# Fitting a nanobody to a *Rhizobium etli* esterase

A surface that mixes greasy and charged side chains sets a binder two tasks: covering the nonpolar groups snugly, and leaving the charges with either water or a partner. This site on an SGNH family esterase domain-containing protein from *Rhizobium etli* posed that problem across helices, loops and a short strand. All structures and binding outcomes here were computed, not measured.

Target sequence: MLAGGNEAVGAGEMIAAYQQLIARARLSGLKTMLCTLLPFEGTNPEFPKGGYYTSAKERIRQQVNHYIRNDADADATMDFDALMRDPARPTRLKPDYDCGDHIHPNDAGYRAMAEAIDLSFLD

Starting nanobody: DVQLVESGGGSVQAGGSLRLSCAASGKIPDILFGGWFRQAPGKEREGVAAGFTDSRTTYYADSVKGRFTVSLDNAENTVYLQMNSLKPEDTALYYCAALIETYDDSGRLTPSKYWGQGTQVTVSS

In silico complex, binder last:
Amino acid sequence: MLAGGNEAVGAGEMIAAYQQLIARARLSGLKTMLCTLLPFEGTNPEFPKGGYYTSAKERIRQQVNHYIRNDADADATMDFDALMRDPARPTRLKPDYDCGDHIHPNDAGYRAMAEAIDLSFLD
Amino acid sequence: DVQLVESGGGSVQAGGSLRLSCAASGKIPDILFGGWFRQAPGKEREGVAAGFTDSRTTYYADSVKGRFTVSLDNAENTVYLQMNSLKPEDTALYYCAALIETYDDSGRLTPSKYWGQGTQVTVSS
């Protein structure tokens, strides 16, 4: 949602939504896994004001990812940001996992995510 | 073809330490996610520890937290498990598993999971 969101949604609102979803899932007897938000630099460069990606949105992504990695009361976390980001340019998807639009994984990227979940023992 | 090879297993007295290594062979593979599982006789295989390359995010079974440390060294294509304060209950066959960037016959990137054959760890009282 952050990658699709706009300047009206901040990190605090996203974190509160995660907390509410975790609480609701727990009341329903469901377990939760939270995944870190993928990088999206370079997506939709024709979006007004120099493109969809901004430093403000990146700051929000980092704040939400900090929450997911360190503070969330979920049953498990999966660090898809670490899995999928370009190590040389960590605000971008790894080129080999990018479908070409800098925001959606390709088949190899989705396979990497699926196999990482499969090797996870946290369910 | 990629193979995972475990080493470092053996026998140790309770309270001792061992360090397991798991090296990937073959073409230069990128290990994306790696970890350790174990199976004691008569029990189901269980996850022990796992982590992502270049990430501080690691996962541990409750029974090993504070005693075991997983790490990945992409330069050596090796997954490590440092086991401290070993207990007889840690006795098991330890398997390495890794998600590795490999390619299919047509050259298409197909990240795949691989398992080692296992290395025995025996902890005596």
């Amino acid at each position: 949602m952050l990658a699709g969101g706009n300047e009206a949604v901040g990190a605090g609102e996203m974190i509160a939504a995660y907390q509410q979803l975790i609480a609701r899932a727990r009341l329903s007897g469901l377990k939760t896994m939270l995944c870190t938000l993928l990088p999206f630099e370079g997506t939709n460069p024709e979006f007004p004001k120099g493109g969809y990606y901004t430093s403000a949105k990146e700051r929000i992504r980092q704040q939400v990812n900090h929450y997911i990695r360190n503070d969330a009361d979920a049953d498990a976390t999966m660090d898809f940001d670490a899995l999928m980001r370009d190590p040389a340019r960590p605000t971008r998807l790894k080129p080999d996992y990018d479908c070409g639009d800098h925001i959606h994984p390709n088949d190899a990227g989705y396979r990497a995510m699926a196999e990482a979940i499969d090797l996870s023992f946290l369910d | 073809d990629v193979q995972l090879v475990e080493s470092g297993g053996g026998s140790v007295q309770a309270g001792g330490s061992l360090r397991l290594s798991c090296a990937a062979s073959g073409k230069i593979p990128d290990i994306l996610f790696g970890g350790w599982f174990r199976q004691a006789p008569g029990k189901e295989r269980e996850g022990v520890a796992a982590g992502f390359t270049d990430s501080r995010t690691t996962y541990y079974a409750d029974s090993v937290k504070g005693r075991f440390t997983v790490s990945l060294d992409n330069a050596e294509n090796t997954v490590y498990l440092q086991m401290n304060s070993l207990k007889p209950e840690d006795t098991a066959l330890y398997y390495c598993a890794a998600l590795i960037e490999t390619y299919d016959d047509s050259g298409r990137l197909t990240p795949s999971k691989y398992w080692g054959q296992g290395t025995q760890v025996t902890v005596s009282s």

Numbering runs sequentially along each chain, not by an antibody scheme. Mutations are always in the nanobody, and the residues they touch are the target's. Each round was built on and compared with the parent sequence, the best design up to that point.

## Round 1: T57Q

T57, in CDR2, hydrogen-bonded to and packed against target D79. With T57Q, the predicted interaction was essentially unaffected. Glutamine lost the hydrogen bond but still touched D79 and reached R69, apparently an even trade. The parent sequence was kept.

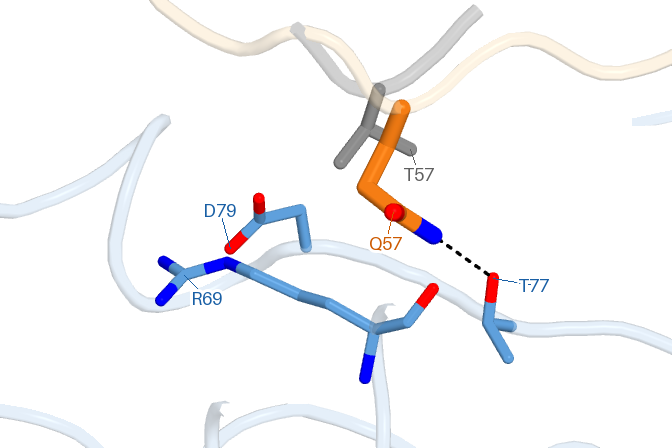
T57Q near target R69, T77 and D79, with the old side chain gray, the new one orange and target residues blue. In every panel, a dashed line is a polar contact in that particular model; the discussion ignores those that don't recur across predictions.

## Round 2: Y59P and T110Y

Y59, in CDR2, hydrogen-bonded to the target's T77 backbone and packed on T77, F121 and L122; T110, in CDR3, lay against R111. Between the parent sequence and this variant, neither was the better predicted binder. Proline only grazed F121, while Y110 added a hydrogen bond to R111. Nanobody T57 exchanged its D79 hydrogen bond for contact with R69. Gains may have offset losses, and neither mutation was retained.

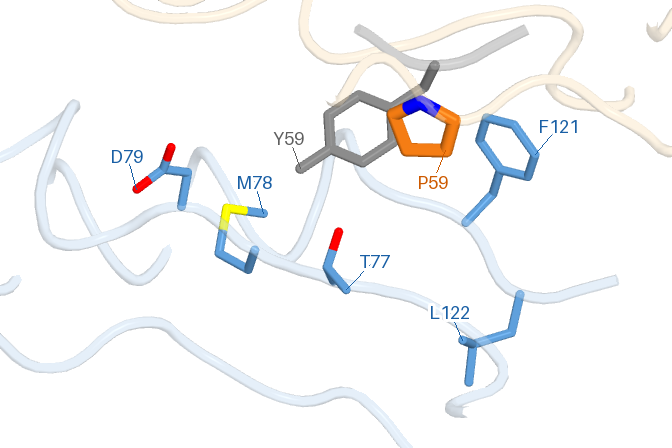
Y59P beside target T77, F121 and L122.

## Round 3: A98W and L109Y

In CDR3, A98 just brushed target L119, and L109 rested on D96, Y97 and A108. The double mutant fell far short of the parent sequence in predicted binding and was discarded. It had no reliable modelled pose. Either aromatic ring could have crowded the interface.

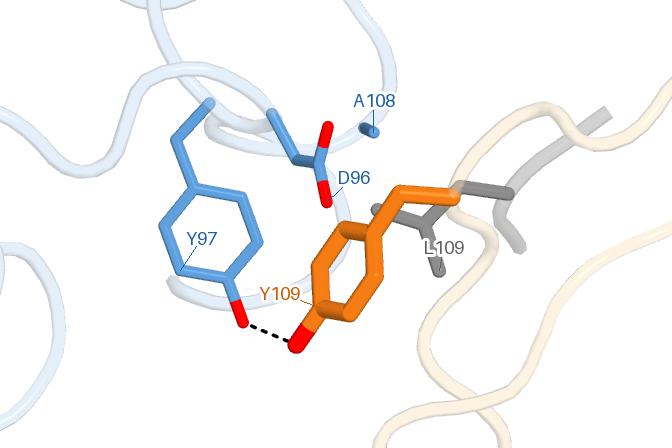
L109Y beside target D96, Y97 and A108.

## Round 4: A50Y, T110W and K113R

A50, in CDR2, grazed target F121. T110 touched R111, while K113, in CDR3, formed a salt bridge with D118 and lay against L119. Together, the mutations worsened predicted binding severely and were dropped. No trustworthy complex emerged. Arginine preserves the charge, so the new rings were likelier culprits, though none of the changes was tested alone.

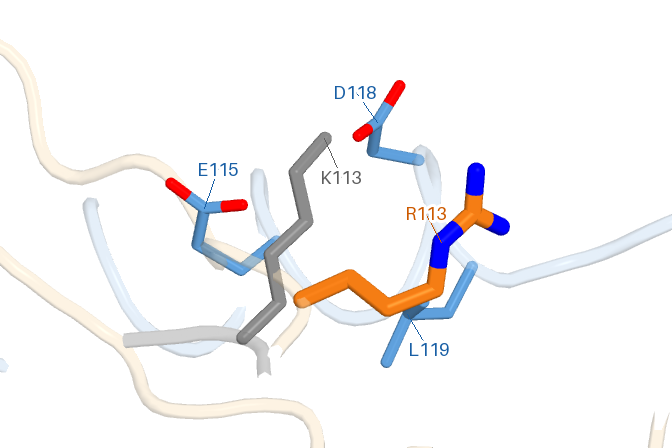
K113R overlaid on the parent's pose, near target E115, D118 and L119.

## Round 5: F33T, F52D and L99F

F33 (CDR1) packed on target L119, F52 (CDR2) on M78, D79 and L83, and L99 (CDR3) on A112, E115 and A116. These mutations were expected to weaken the complex greatly and were rejected. The binding geometry became uncertain. Losing the original rings, placing an aspartate near D79 and enlarging residue 99 could each have contributed.

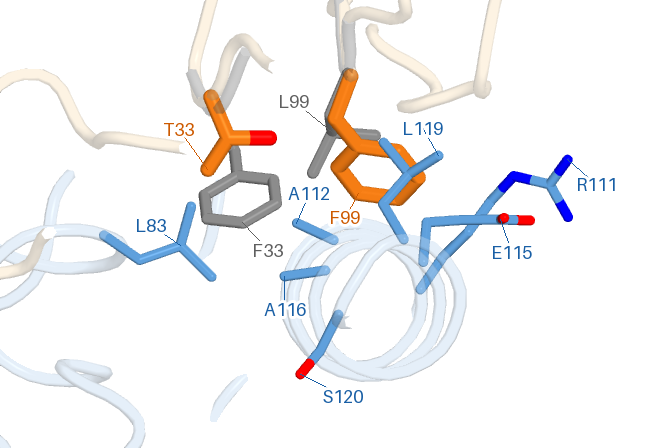
L99F and F33T overlaid on the parent's pose, near target A112, E115, A116 and L119.

## Round 6: F52Y and A97V

F52 covered target M78, D79 and L83, whereas A97, at the base of CDR3, scarcely reached L119. Introducing both mutations brought a decline in predicted binding, so the parent sequence stayed. Without a dependable pose, the added hydroxyl and the bulkier valine could not be judged separately.

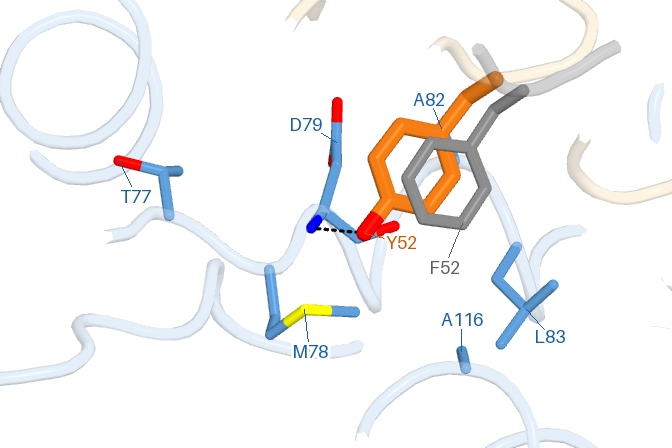
F52Y near target M78, D79 and L83.

## Round 7: L99Q

L99 sat against a target helix at A112, E115 and A116. The predicted interaction suffered badly with L99Q alone, and it was set aside. No convincing pose remained. Alanines offer no side-chain hydrogen bonds, so a polar amide probably gave up water there without compensation.

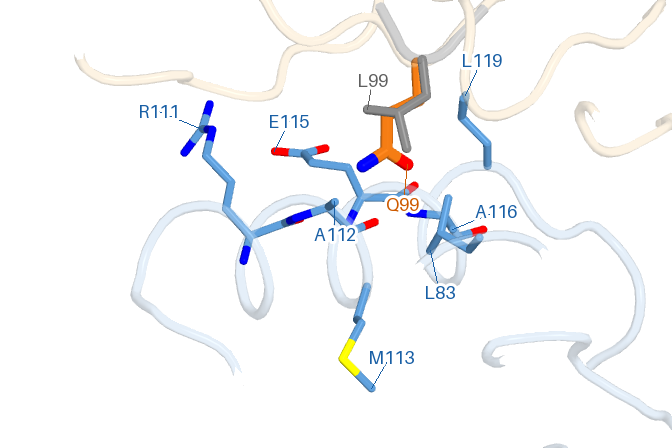
L99Q overlaid on the parent's pose, near target A112, E115 and A116.

## Round 8: D54G

D54, in CDR2, made only glancing contact with target R85. Of the two designs, the better predicted binder was the D54G variant, which became the parent sequence. G54 hydrogen-bonded to R85 through its backbone. An aspartate might seem the natural partner for arginine, but glycine's flexibility may have let the loop turn its backbone into position.

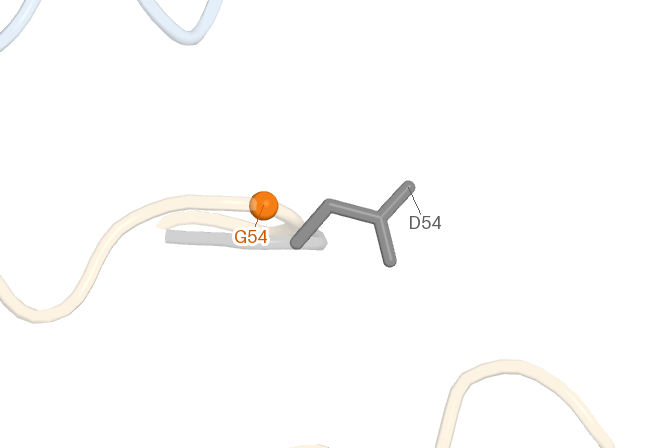
D54G, with no target residue close enough to be drawn.

## Round 9: E101N, R108P and L109F

In CDR3, E101 formed a salt bridge with target K94 and a hydrogen bond with Y97. R108 paired with target D107, and L109 touched D96, Y97 and A108. The triple mutant was predicted to underperform the parent sequence by a wide margin and was abandoned. Its placement was unresolved. Removing the charges behind the salt bridges was a plausible cause, as was reshaping the loop.

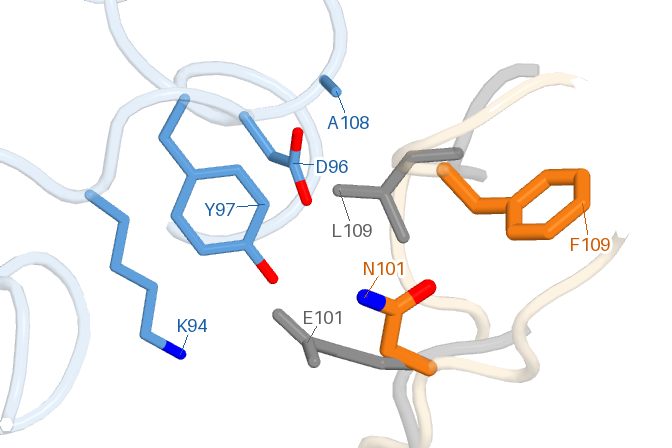
L109F and E101N overlaid on the parent's pose, near target K94, D96 and Y97.

## Round 10: F52Y and T53S

F52 lay on target M78, D79 and L83, and neighbouring T53 grazed A82. This pair left predicted binding about the same and was not kept. Y52 retained the packing, added A82 and hydrogen-bonded to the D79 backbone. S53 had no steady contact, and nanobody Y59 lost its bond to the T77 backbone, perhaps cancelling the gain. Tyrosine therefore seemed tolerable here, casting suspicion on A97V in round 6.

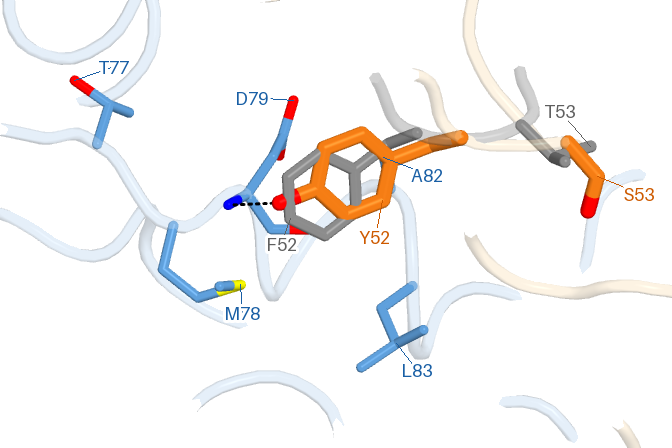
F52Y and T53S near target M78, D79, A82 and L83.

## Round 11: P29V, D30S and F52Y

P29 and D30, in CDR1, had no steady target contacts, while F52 packed on M78, D79 and L83. The combination was expected to strengthen the complex, and all three mutations entered the parent sequence. Y52 again bonded to the D79 backbone and packed on M78 and D79, but no longer L83. V29 and S30 still made no steady contact, while nanobody L109 and T110 lost their packing on A108 and R111, respectively. The new bond or an altered CDR1 shape may have helped; the contacts did not settle which.

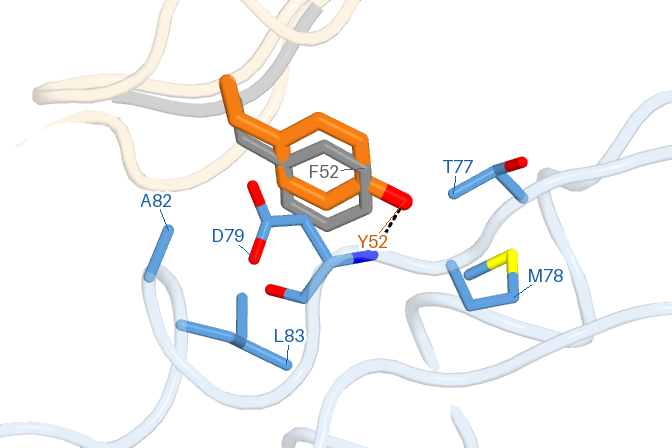
F52Y near target M78, D79 and L83.

## Round 12: F33V and L109P

F33 touched target L119, and L109 now rested on D96 and Y97. Making both changes lowered predicted binding, and they were discarded. V33 still reached L119, P109 touched only D96, and nanobody K113 gained packing on D118. The smaller side chains may have covered the surface less well, or proline may have strained CDR3.

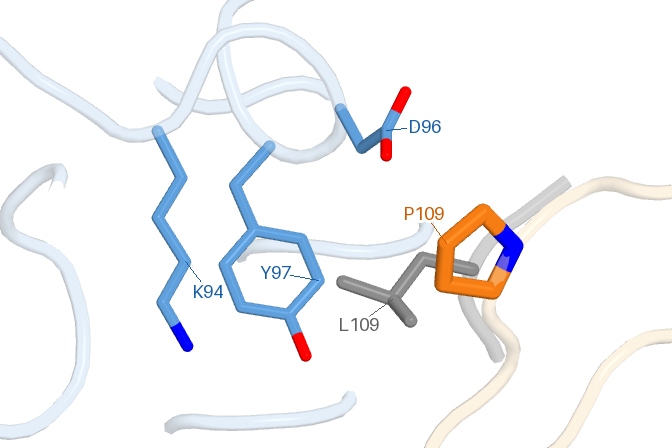
L109P beside target K94, D96 and Y97.

## Round 13: L99K

L99 still packed on target A112, E115 and A116. With L99K, the predicted interaction deteriorated sharply, so leucine stayed. The variant could not be placed with confidence. Although E115 offered an opposite charge, lysine, like glutamine, probably put a water-seeking group against the nonpolar alanines.

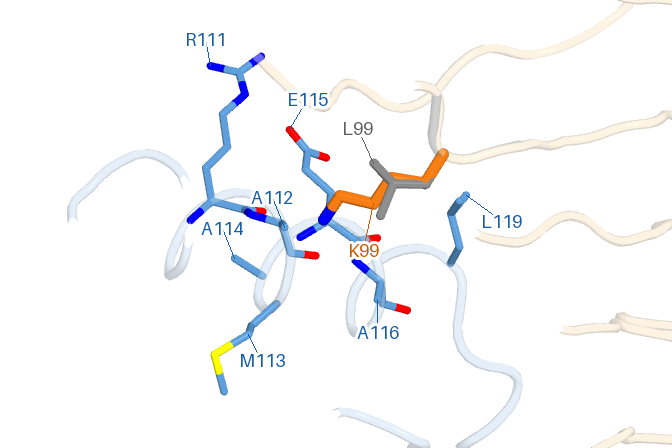
L99K overlaid on the parent's pose, near target A112, E115 and A116.

## Round 14: T53S and T57I

T53 barely reached target A82, and T57 packed on and hydrogen-bonded to D79. Of the two designs, the variant was by far the better predicted binder and became the parent sequence. I57 left D79 to pack on R69, and S53 had no steady contact. Nanobody S55 gained packing on D79, and Y59 on M78 and L122, while L99 lost A116 and L109 lost Y97.

Glutamine had also reached R69 without benefit, so a branched hydrocarbon may better suit the arginine's nonpolar stem. Neither mutation was tested alone, however, so the credit belonged to the pair.

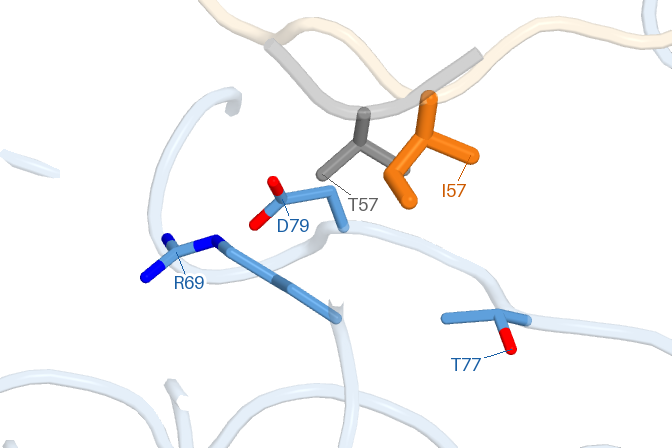
T57I near target R69, T77 and D79.

## Round 15: Y52F, A98R and L99V

Y52 packed on target D79 and bonded to its backbone, A98 brushed L119, and L99 touched A112 and E115. The triple mutant lagged far behind the parent sequence in predicted binding and was dropped. No credible pose was found. Earlier designs had accommodated F52, which pointed toward the long, charged arginine or the shortened residue 99.

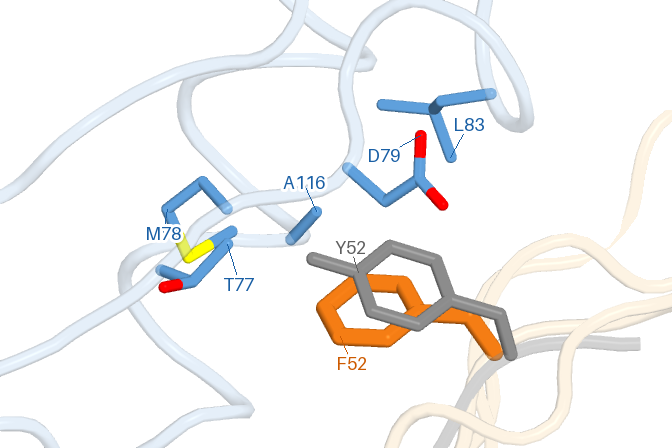
Y52F overlaid on the parent's pose, near target M78, D79 and L83.

## Round 16: A50I

A50 lightly touched target L119 and F121. On its own, A50I worsened predicted binding greatly and was rejected. Isoleucine merely grazed L119 and S120. Nanobody framework residue F37 lost F121, and Y59 lost M78 and its bond to the T77 backbone. New packing by Y52 on M78, P111 on R111 and W115 on L119 did not compensate. The extra bulk probably displaced neighbouring aromatic side chains from their partners.

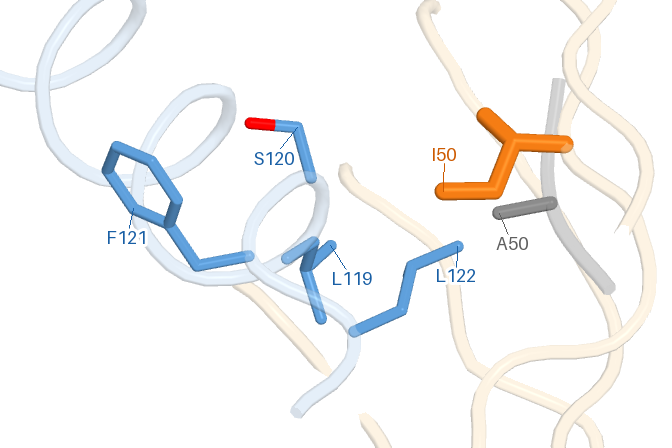
A50I near target L119, S120 and F121.

## Round 17: L32V, Y59F and L99Y

L32, in CDR1, touched target L83, and L99 touched A112 and E115. Y59 bonded to the T77 backbone and packed on T77, M78, S120, F121 and L122. These mutations were expected to weaken the complex considerably and were not retained.

V32 kept its contact, F59 lost the hydrogen bond and F121, and Y99 kept its packing while bonding to the A112 backbone. Nanobody I57 gained T77 and L109 regained Y97, but E101 lost packing on Y97, L109 its backbone bond to D96, and P111 its contact with A108. Since Y59P had been tolerated in round 2, a bulky Y99 disturbing CDR3 was a plausible, unproven explanation.

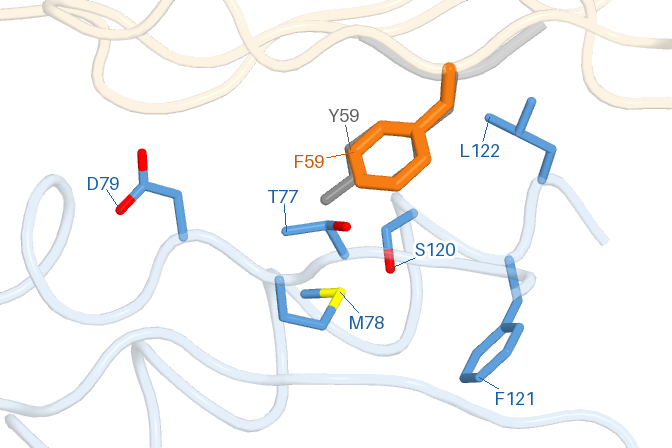
Y59F near target T77, M78, F121 and L122.

## Round 18: P111E

P111, in CDR3, nestled against target Y97, A108 and A112 and made a backbone hydrogen bond to R111. Introducing P111E brought a steep fall in predicted binding, so proline stayed. No reliable pose survived. Glutamate probably forced a charge into a nonpolar niche while removing the ring that stiffened the loop.

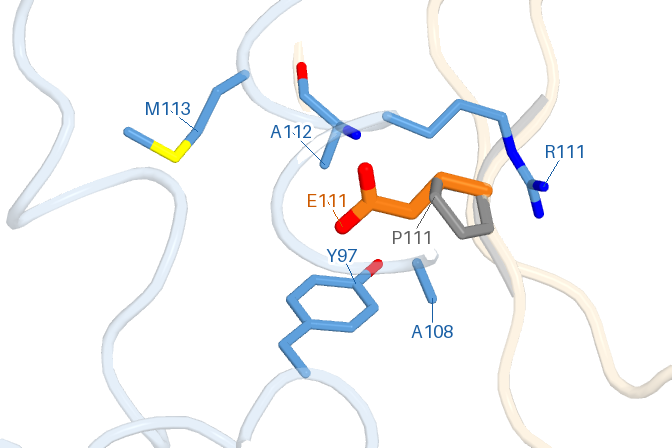
P111E overlaid on the parent's pose, near target Y97, A108, R111 and A112.

## The resulting design

The best design came from round 14 and carried P29V, D30S, F52Y, T53S, D54G and T57I. It was predicted to bind far better than the starting nanobody, with a confidently modelled interface.

Final nanobody: DVQLVESGGGSVQAGGSLRLSCAASGKIVSILFGGWFRQAPGKEREGVAAGYSGSRITYYADSVKGRFTVSLDNAENTVYLQMNSLKPEDTALYYCAALIETYDDSGRLTPSKYWGQGTQVTVSS

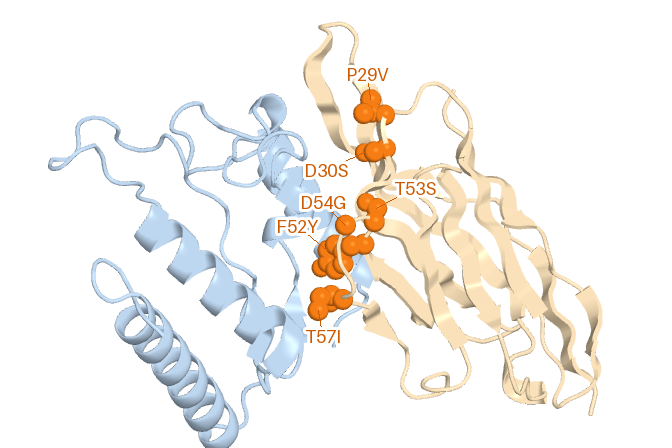
The final complex, with the target pale blue, the nanobody pale orange and side chains that differ from the start shown as orange spheres.

## What the target asks of a binder

The predictions favored nonpolar side chains of the right size. The clearest cases were nanobody L99 against target A112 and E115, P111 against Y97, A108 and A112, and a small A50 near L119 and F121. The nanobody's aromatic F33, F37 and Y59 covered the target's L119 to L122 stretch, and L32 covered L83.

In CDR2, the predictions favored glycine at 54, with its backbone bond to target R85, and, in combination, S53 with I57 packed on R69. Nanobody Y52 and S55 supplied hydrogen bonds to target D79. In CDR3, the best model paired E101 with target K94 and Y97, and K113 with E115 and D118, though neither position was tested alone.

The predictions argued against polar or charged residues at 99, glutamate at 111 and added bulk at 50. More tentatively, because these changes came only in combinations, they also disfavored enlarging 97 or 98, resizing 99 and replacing L109.